# Minibinder design against a Halomonas inclusion body protein

Target, the inclusion body protein (possibly a single domain of it): MERSTTPQIIDILMAVDADTIASNYLPGTPSKPTPIDETMIYLIVRQDNGAFGEGTGELKVTARTLDTLRWRETSLSANATYSAILYQYEPVGGKQNILSTPYPVVAEVKTPLPVPGDPLHPVTQTINSYFWSAQAVAEGEITYAFNFMLTDRDNIVQGYYSWDPFIQVTA

Starting minibinder: MKKLYFKTKKGYVASLIVDDKGKILAVYLYDKNGDLADVEPDKELTFIVGMIVLKFQKEGPDNFEEEEQ

Predicted structure:
């Protein structure tokens, strides 16, 4: 068994169909979020990080011990209509203690943004970043929920929702 | 609500915001100039933050400086 590998960062983008969720599901509460259908969720990773179901709500992310996982969220309109906001990770099933407890990181990111009429020459802006991070600490497989809130443009909460994909950690 | 600090040998300072139950509410990393470090694209800084957080989650606040009220 190979013991020596360079730790990697695995970025997980969660895109949600916020318009359909807000229209079709009861709002829930932060402590009792409404379960949603997996077709409302699109989990996206690099092609070599997903074992099964990449681009779906049933994604199984593949990691190695010492890897760092990072979660970011967006709505399909890129938060233009509703904002999706991760607020709580919950282990749902499988082996315990495979991940450290996820924690939010606050950072600033220098982002090139398009200029109208001149998209080949973007202008960089500093944008606040907020994402969740965790370390893979033991081999195994888990089912987890990363609960999220939807707000509208006036920062009025539309509801609290859950879905439960998978992570597998190998040596 | 508490604010905890951990200084690395290279002069980075991690700030952990924790609630009364010890849950981490936010993590910041500042460089030696006191500016928020550009963690996201930097693999080394990402792992440094991760090690500091694991230290807190495993050992609690004893090796961290606490900001007084």
């Amino acid at each position: 068994m190979e013991r020596s590998t360079t730790p990697q960062i695995i970025d997980i983008l969660m895109a949600v169909d916020a318009d359909t969720i807000a229209s079709n599901y009861l709002p829930g509460t932060p402590s009792k979020p409404t379960p949603i259908d997996e077709t409302m969720i699109y989990l996206i990773v690099r092609q070599d990080n997903g074992a099964f179901g990449e681009g779906t709500g049933e994604l199984k992310v593949t990691a190695r011990t010492l890897d760092t996982l990072r979660w970011r969220e967006t709505s399909l309109s890129a938060n233009a209509t509703y904002s999706a906001i991760l607020y709580q990770y919950e282990p749902v099933g499988g082996k315990q203690n495979i991940l450290s407890t996820p924690y939010p990181v606050v950072a600033e990111v220098k982002t090139p943004l398009p200029v109208p009429g001149d998209p080949l020459h973007p202008v960089t802006q500093t944008i606040n970043s907020y994402f969740w991070s965790a370390q893979a600490v033991a081999e195994g497989e888990i089912t987890y929920a990363f609960n999220f809130m939807l707000t509208d443009r006036d920062n009025i909460v539309q509801g609290y929702y859950s879905w439960d994909p998978f992570i597998q950690v190998t040596a | 609500m508490k604010k905890l600090y951990f200084k690395t040998k290279k002069g980075y300072v991690a700030s952990l915001i924790v609630d009364d139950k010890g849950k981490i509410l936010a993590v910041y990393l500042y460089d030696k100039n006191g500016d928020l470090a550009d963690v996201e694209p930097d693999k080394e800084l990402t792992f440094i933050v991760g090690m500091i957080v694991l230290k807190f989650q495993k050992e609690g606040p004893d090796n961290f400086e606490e900001e007084e009220q």

All structures and binding effects described here were computed, not measured.

## The helix and the loop before it

The first design changed the binder by Pro41Asn and Val49Met, and was predicted to bind better than the start. Loop position 41 had no lasting target contact either way. On the helix, Val49 had only grazed target Tyr103, whereas the longer, flexible methionine reached target Val105. That hydrophobic contact probably outweighed the interactions lost at binder Glu40, Thr46 and Gln57, though the changes were not tested separately. This design became the reference, the running best on which further changes were made.

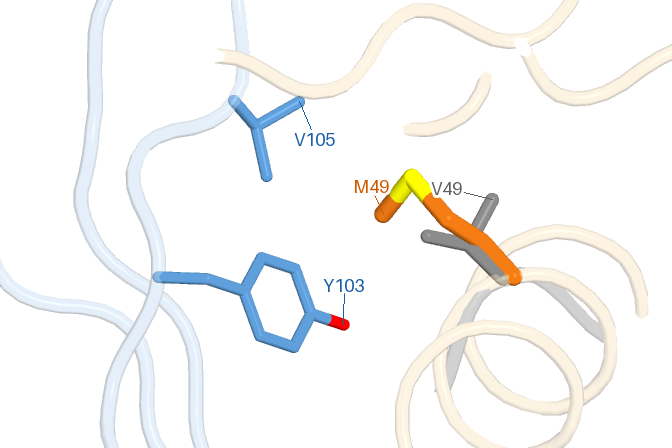
Val49Met beside target Tyr103 and Val105, with the old side chain in gray, the new one in orange and target residues in blue. Throughout, dashed lines are the polar contacts of just the one model drawn; the description keeps to bonds found in a majority of the models.

Phe6Tyr, Lys43Glu and Met49Val together were predicted to destabilize the complex, and were dropped. Binder position 6 stayed out of contact. Glu43 still lay against target Ile9 but lacked the lysine's hydrogen bond to target Gln8, and Val49 fell short of target Val105. Either loss could have contributed.

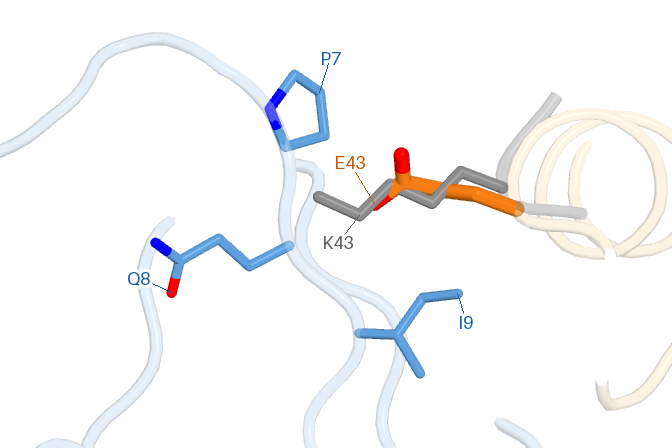
Lys43Glu with target Pro7, Gln8 and Ile9.

With Glu40Gln, Lys43Gly and Val53Thr, predicted binding was far worse, so the reference stood. At binder position 40, a salt bridge to target Arg72 became a hydrogen bond, and the bond to target Ser129 disappeared. Gly43 lost target Gln8 and nearly lost Ile9, while Thr53 still met target Tyr103. Glycine may also have loosened the helix, and threonine put a polar group at a hydrophobic contact.

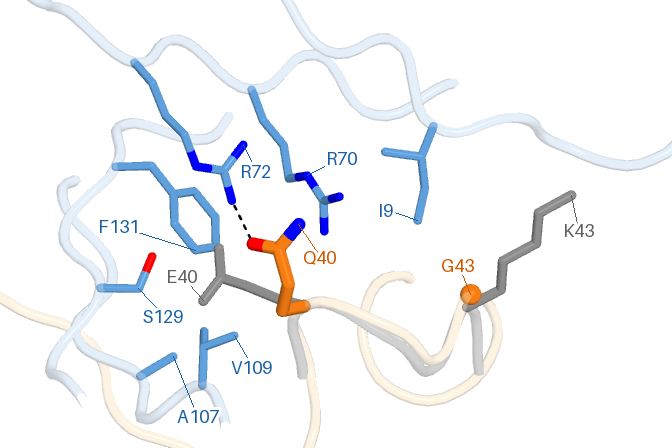
Glu40Gln and Lys43Gly with target Ile9, Arg70, Arg72 and Ser129.

## The paired strand and the helix face

The design with Ile24Val, Val27Ile and Tyr28Trp was predicted to bind far worse and was discarded. All three positions kept their partners, including the backbone hydrogen bonds pairing binder residue 27 with target Pro104 and Val106. Ile27 even added target Val105, so the contacts did not explain the result.

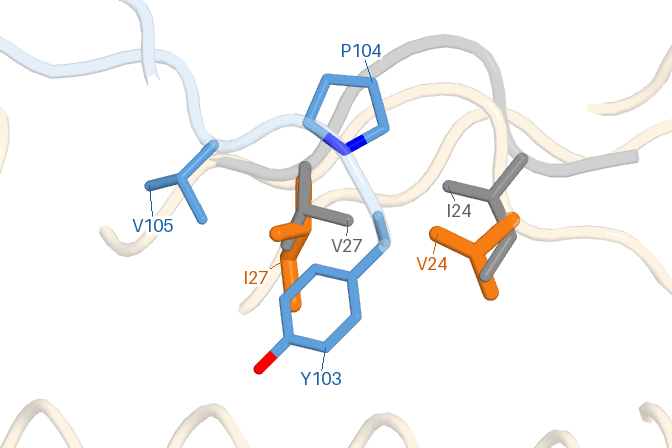
Val27Ile and Ile24Val with target Tyr103, Pro104 and Val105.

Thr46His and Gly50Met were predicted to destabilize the complex and were not kept. Binder His46 reached target Arg70 and Phe131 and hydrogen-bonded to Ser133, while Met50 rested on target Gln135. However, binder positions 46 and 47 both lost target Ile9, and Phe47 also lost target Pro7. The new contacts may not have repaid that hydrophobic packing.

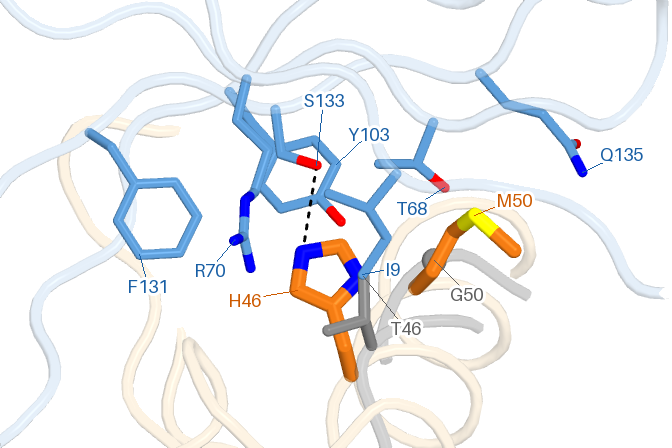
Thr46His and Gly50Met with target Ile9, Thr68, Ser133 and Gln135.

Leu25His, Tyr28Lys and Glu40Gln left predicted binding about the same, and the reference was retained. Binder position 25 remained marginal, and Lys28 lay against target Val106 as the tyrosine had. Gln40 lost the salt bridge to target Arg72 but kept its hydrogen bonds to Arg70 and Ser129. This suggested that neither the ring at 28 nor the charge at 40 was essential.

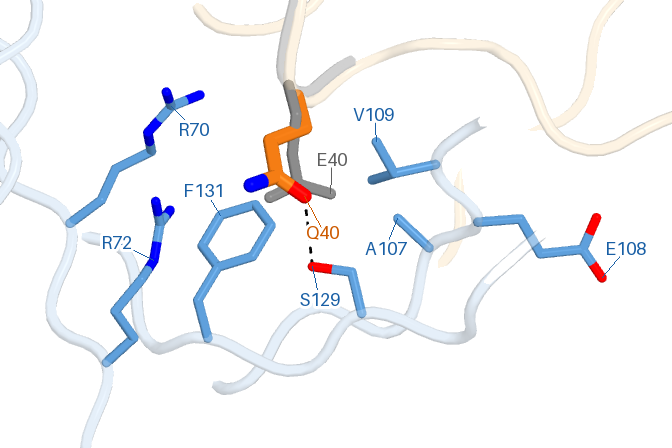
Glu40Gln with target Arg70, Arg72, Val109 and Ser129.

Combining Tyr28Asn, Phe47Tyr and Val53Ile was predicted to destabilize the complex greatly, and none was carried forward. Binder Asn28 traded packing against target Val106 for a hydrogen bond to its backbone. Tyr47 kept target Pro7 but lost Ile9 and Thr68, perhaps because its hydroxyl displaced the ring. Ile53 stayed on target Tyr103.

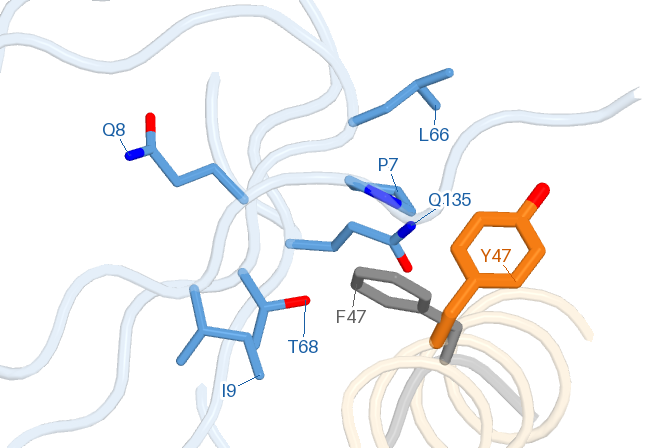
Phe47Tyr with target Pro7, Ile9 and Thr68.

The design with Ala26Met, Thr46Phe and Gly50Glu was predicted to bind better and became the reference. Where alanine had hardly reached the target, Met26 lay across target Pro104, Val105, Val106 and Tyr130. Phe46 covered target Arg70, Phe131 and Ser133 while keeping Thr68 and, unlike the earlier histidine, Ile9. Glu50 hydrogen-bonded to target Thr68. Each larger side chain plausibly filled unused space, though their shares could not be separated.

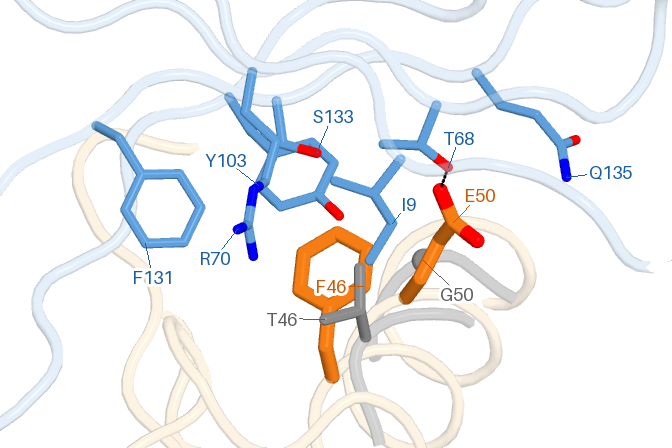
Thr46Phe and Gly50Glu with target Ile9, Thr68, Arg70 and Phe131.

Met49Gly and Gln57Glu made predicted binding far worse and were set aside. Binder Glu57 kept the hydrogen bond to the backbone of target Thr101 and engaged that residue further, but Gly49 lost target Val105. That loss, along with glycine's low helix propensity, was the likelier cause.

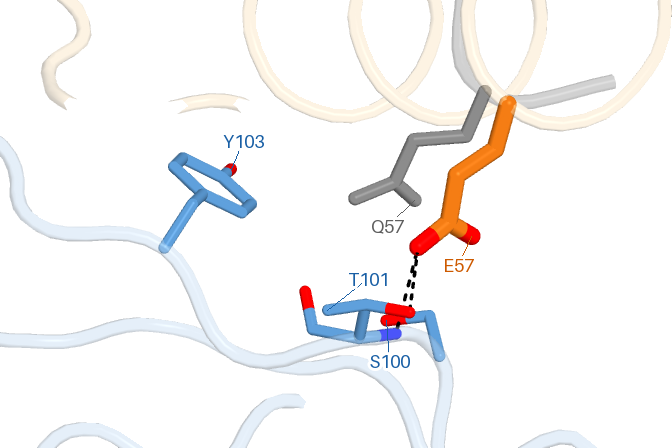
Gln57Glu with target Ser100, Thr101 and Tyr103.

Asn41Leu with Phe47Leu was predicted to destabilize the complex strongly, leaving the reference in place. Binder Asn41 had brushed target Val109 and Phe47 had rested on target Ile9, but neither leucine held a contact. The smaller side chain at 47 may have lacked the ring's reach.

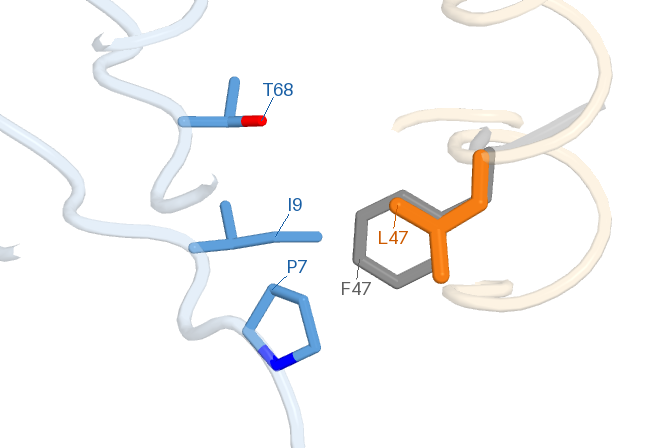
Phe47Leu with target Pro7, Ile9 and Thr68.

## The connecting loop and its flanking strand and helix

Val39Ala and Glu40Asp were predicted to stabilize the complex, and this design became the reference. Binder Ala39 lost a backbone hydrogen bond to target Arg70. The shorter Asp40, however, formed salt bridges with both target Arg70 and Arg72, where glutamate had bridged only Arg72, and it no longer sat near the like charge of target Asp11. Better charge placement probably contributed.

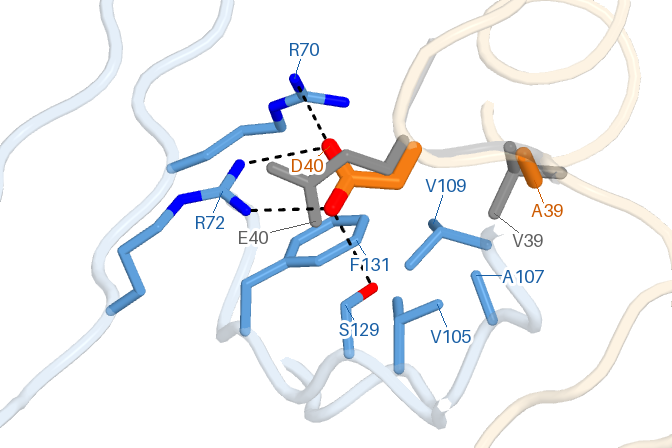
Glu40Asp and Val39Ala with target Arg70, Arg72, Ser129 and Phe131.

With Val27Ile and Glu50Thr, the binder was predicted to bind far worse, and both changes were dropped. Thr50 lost the hydrogen bond to target Thr68. Ile27 again kept the strand pairing and added target Val105. Both designs containing it fared badly, hinting at crowding, although it was never tested alone.

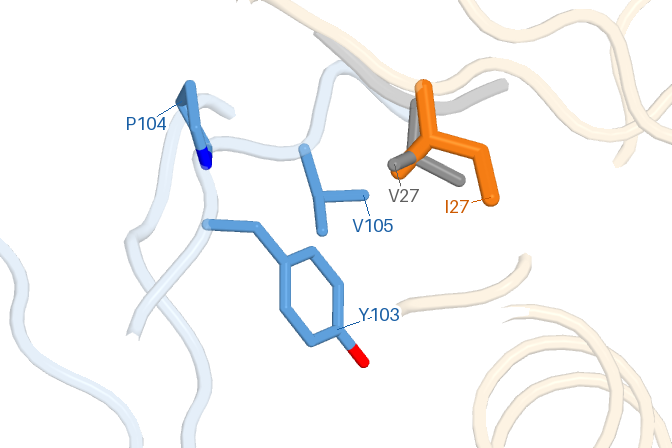
Val27Ile with target Tyr103, Pro104 and Val105.

Met26Val, Phe46Asp and Gln57Tyr were predicted to destabilize the complex severely and were rejected. The binder could not be placed reliably, so its new contacts were unknown. Shortening Met26 and replacing the broadly packed Phe46 ring with a small charged group may have removed too much hydrophobic surface.

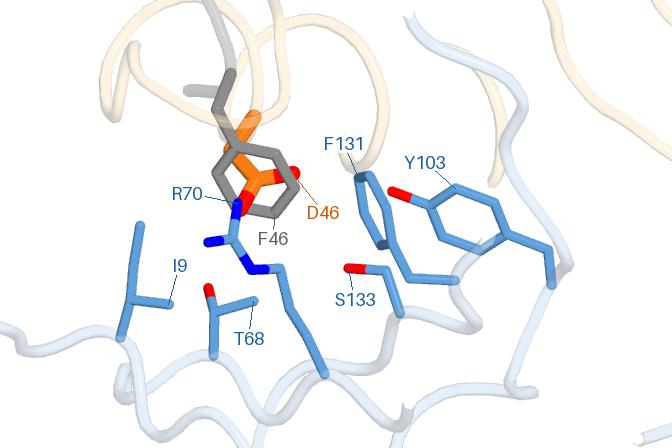
Phe46Asp with target Ile9, Thr68, Arg70 and Phe131.

The design with Phe47Ile, Met49Phe and Leu54Glu was predicted to bind far worse and was not adopted. Binder Ile47 now only skimmed target Ile9, Phe49 lost target Val105, and Glu54 kept little of the leucine's contact with target Gln135. Side-chain shape, beyond hydrophobicity, appeared to matter along this helix.

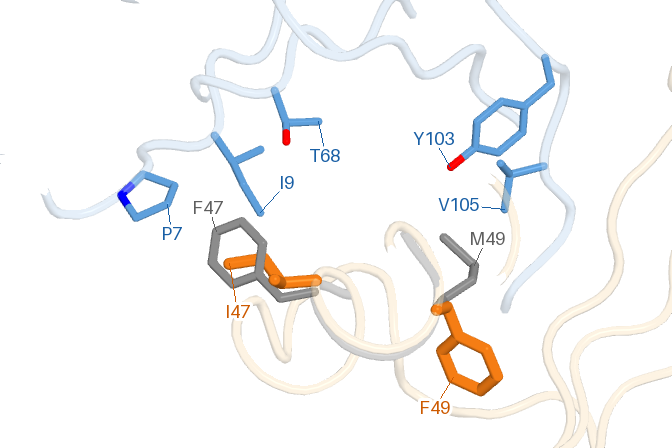
Phe47Ile and Met49Phe with target Ile9, Tyr103 and Val105.

Val27Tyr and Ala37Lys gave far worse predicted binding, so the reference held. No dependable model of the complex emerged. Both original residues had paired backbone to backbone with the target, Val27 with Pro104 and Val106 and Ala37 with Glu108, and bulkier side chains may have prevented such a close approach.

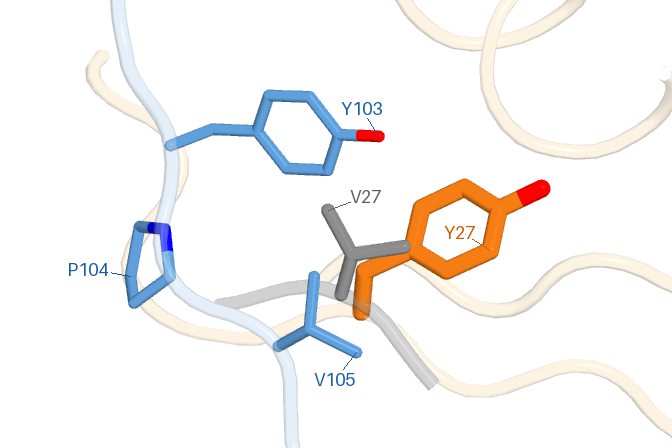
Val27Tyr with target Tyr103, Pro104 and Val105.

Asn41Leu, Phe46Trp and Val53Ala were predicted to destabilize the complex greatly and were discarded. Binder Leu41 found no partner, Ala53 still touched target Tyr103, and Trp46 lost target Thr68 and Ser133. Contacts along binder loop residues 38 to 40 also rearranged. The larger indole may have fitted poorly, but its effect was not isolated.

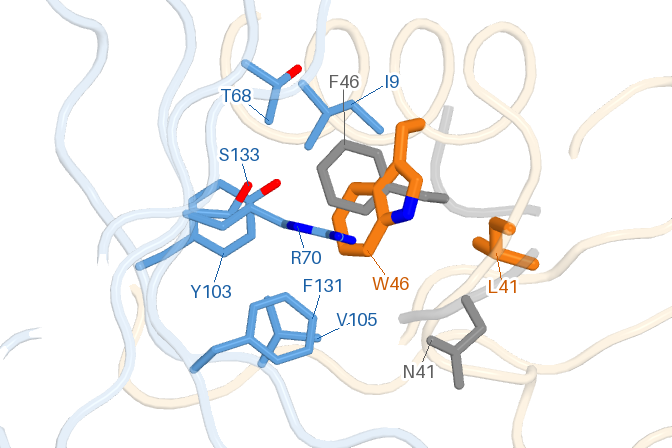
Phe46Trp and Asn41Leu with target Ile9, Thr68, Arg70 and Ser133.

## The whole interface

The best design carried Ala26Met, Val39Ala, Glu40Asp, Pro41Asn, Thr46Phe, Val49Met and Gly50Glu. It was predicted to bind far better than the start, with a confidently modelled interface.

Final sequence: MKKLYFKTKKGYVASLIVDDKGKILMVYLYDKNGDLADADNDKELFFIMEMIVLKFQKEGPDNFEEEEQ

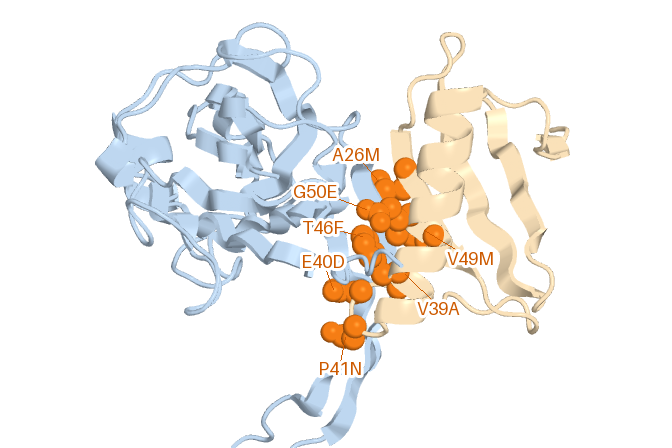
The final complex, with the target in pale blue, the binder in pale orange and side chains that differ from the start as orange spheres.

The predictions favored a binder that paired its backbone with the target strand from Pro104 to Glu108, using compact Val27 and Ala37, with a long hydrophobic Met26 alongside. In the binder loop, they favored a short acid, Asp40, near target Arg70 and Arg72.

On the helix, they favored phenylalanines at 46 and 47 over target Ile9, a flexible Met49 on target Val105, and Glu50 within hydrogen-bonding reach of target Thr68. Binder Lys43, Val53, Leu54 and Gln57 completed that face.

Because changes were always combined, the warnings are tentative. The predictions disfavored designs with glycine at binder positions 43 or 49, anything larger than valine at 27, histidine, aspartate or tryptophan at 46, or any tested replacement of Phe47.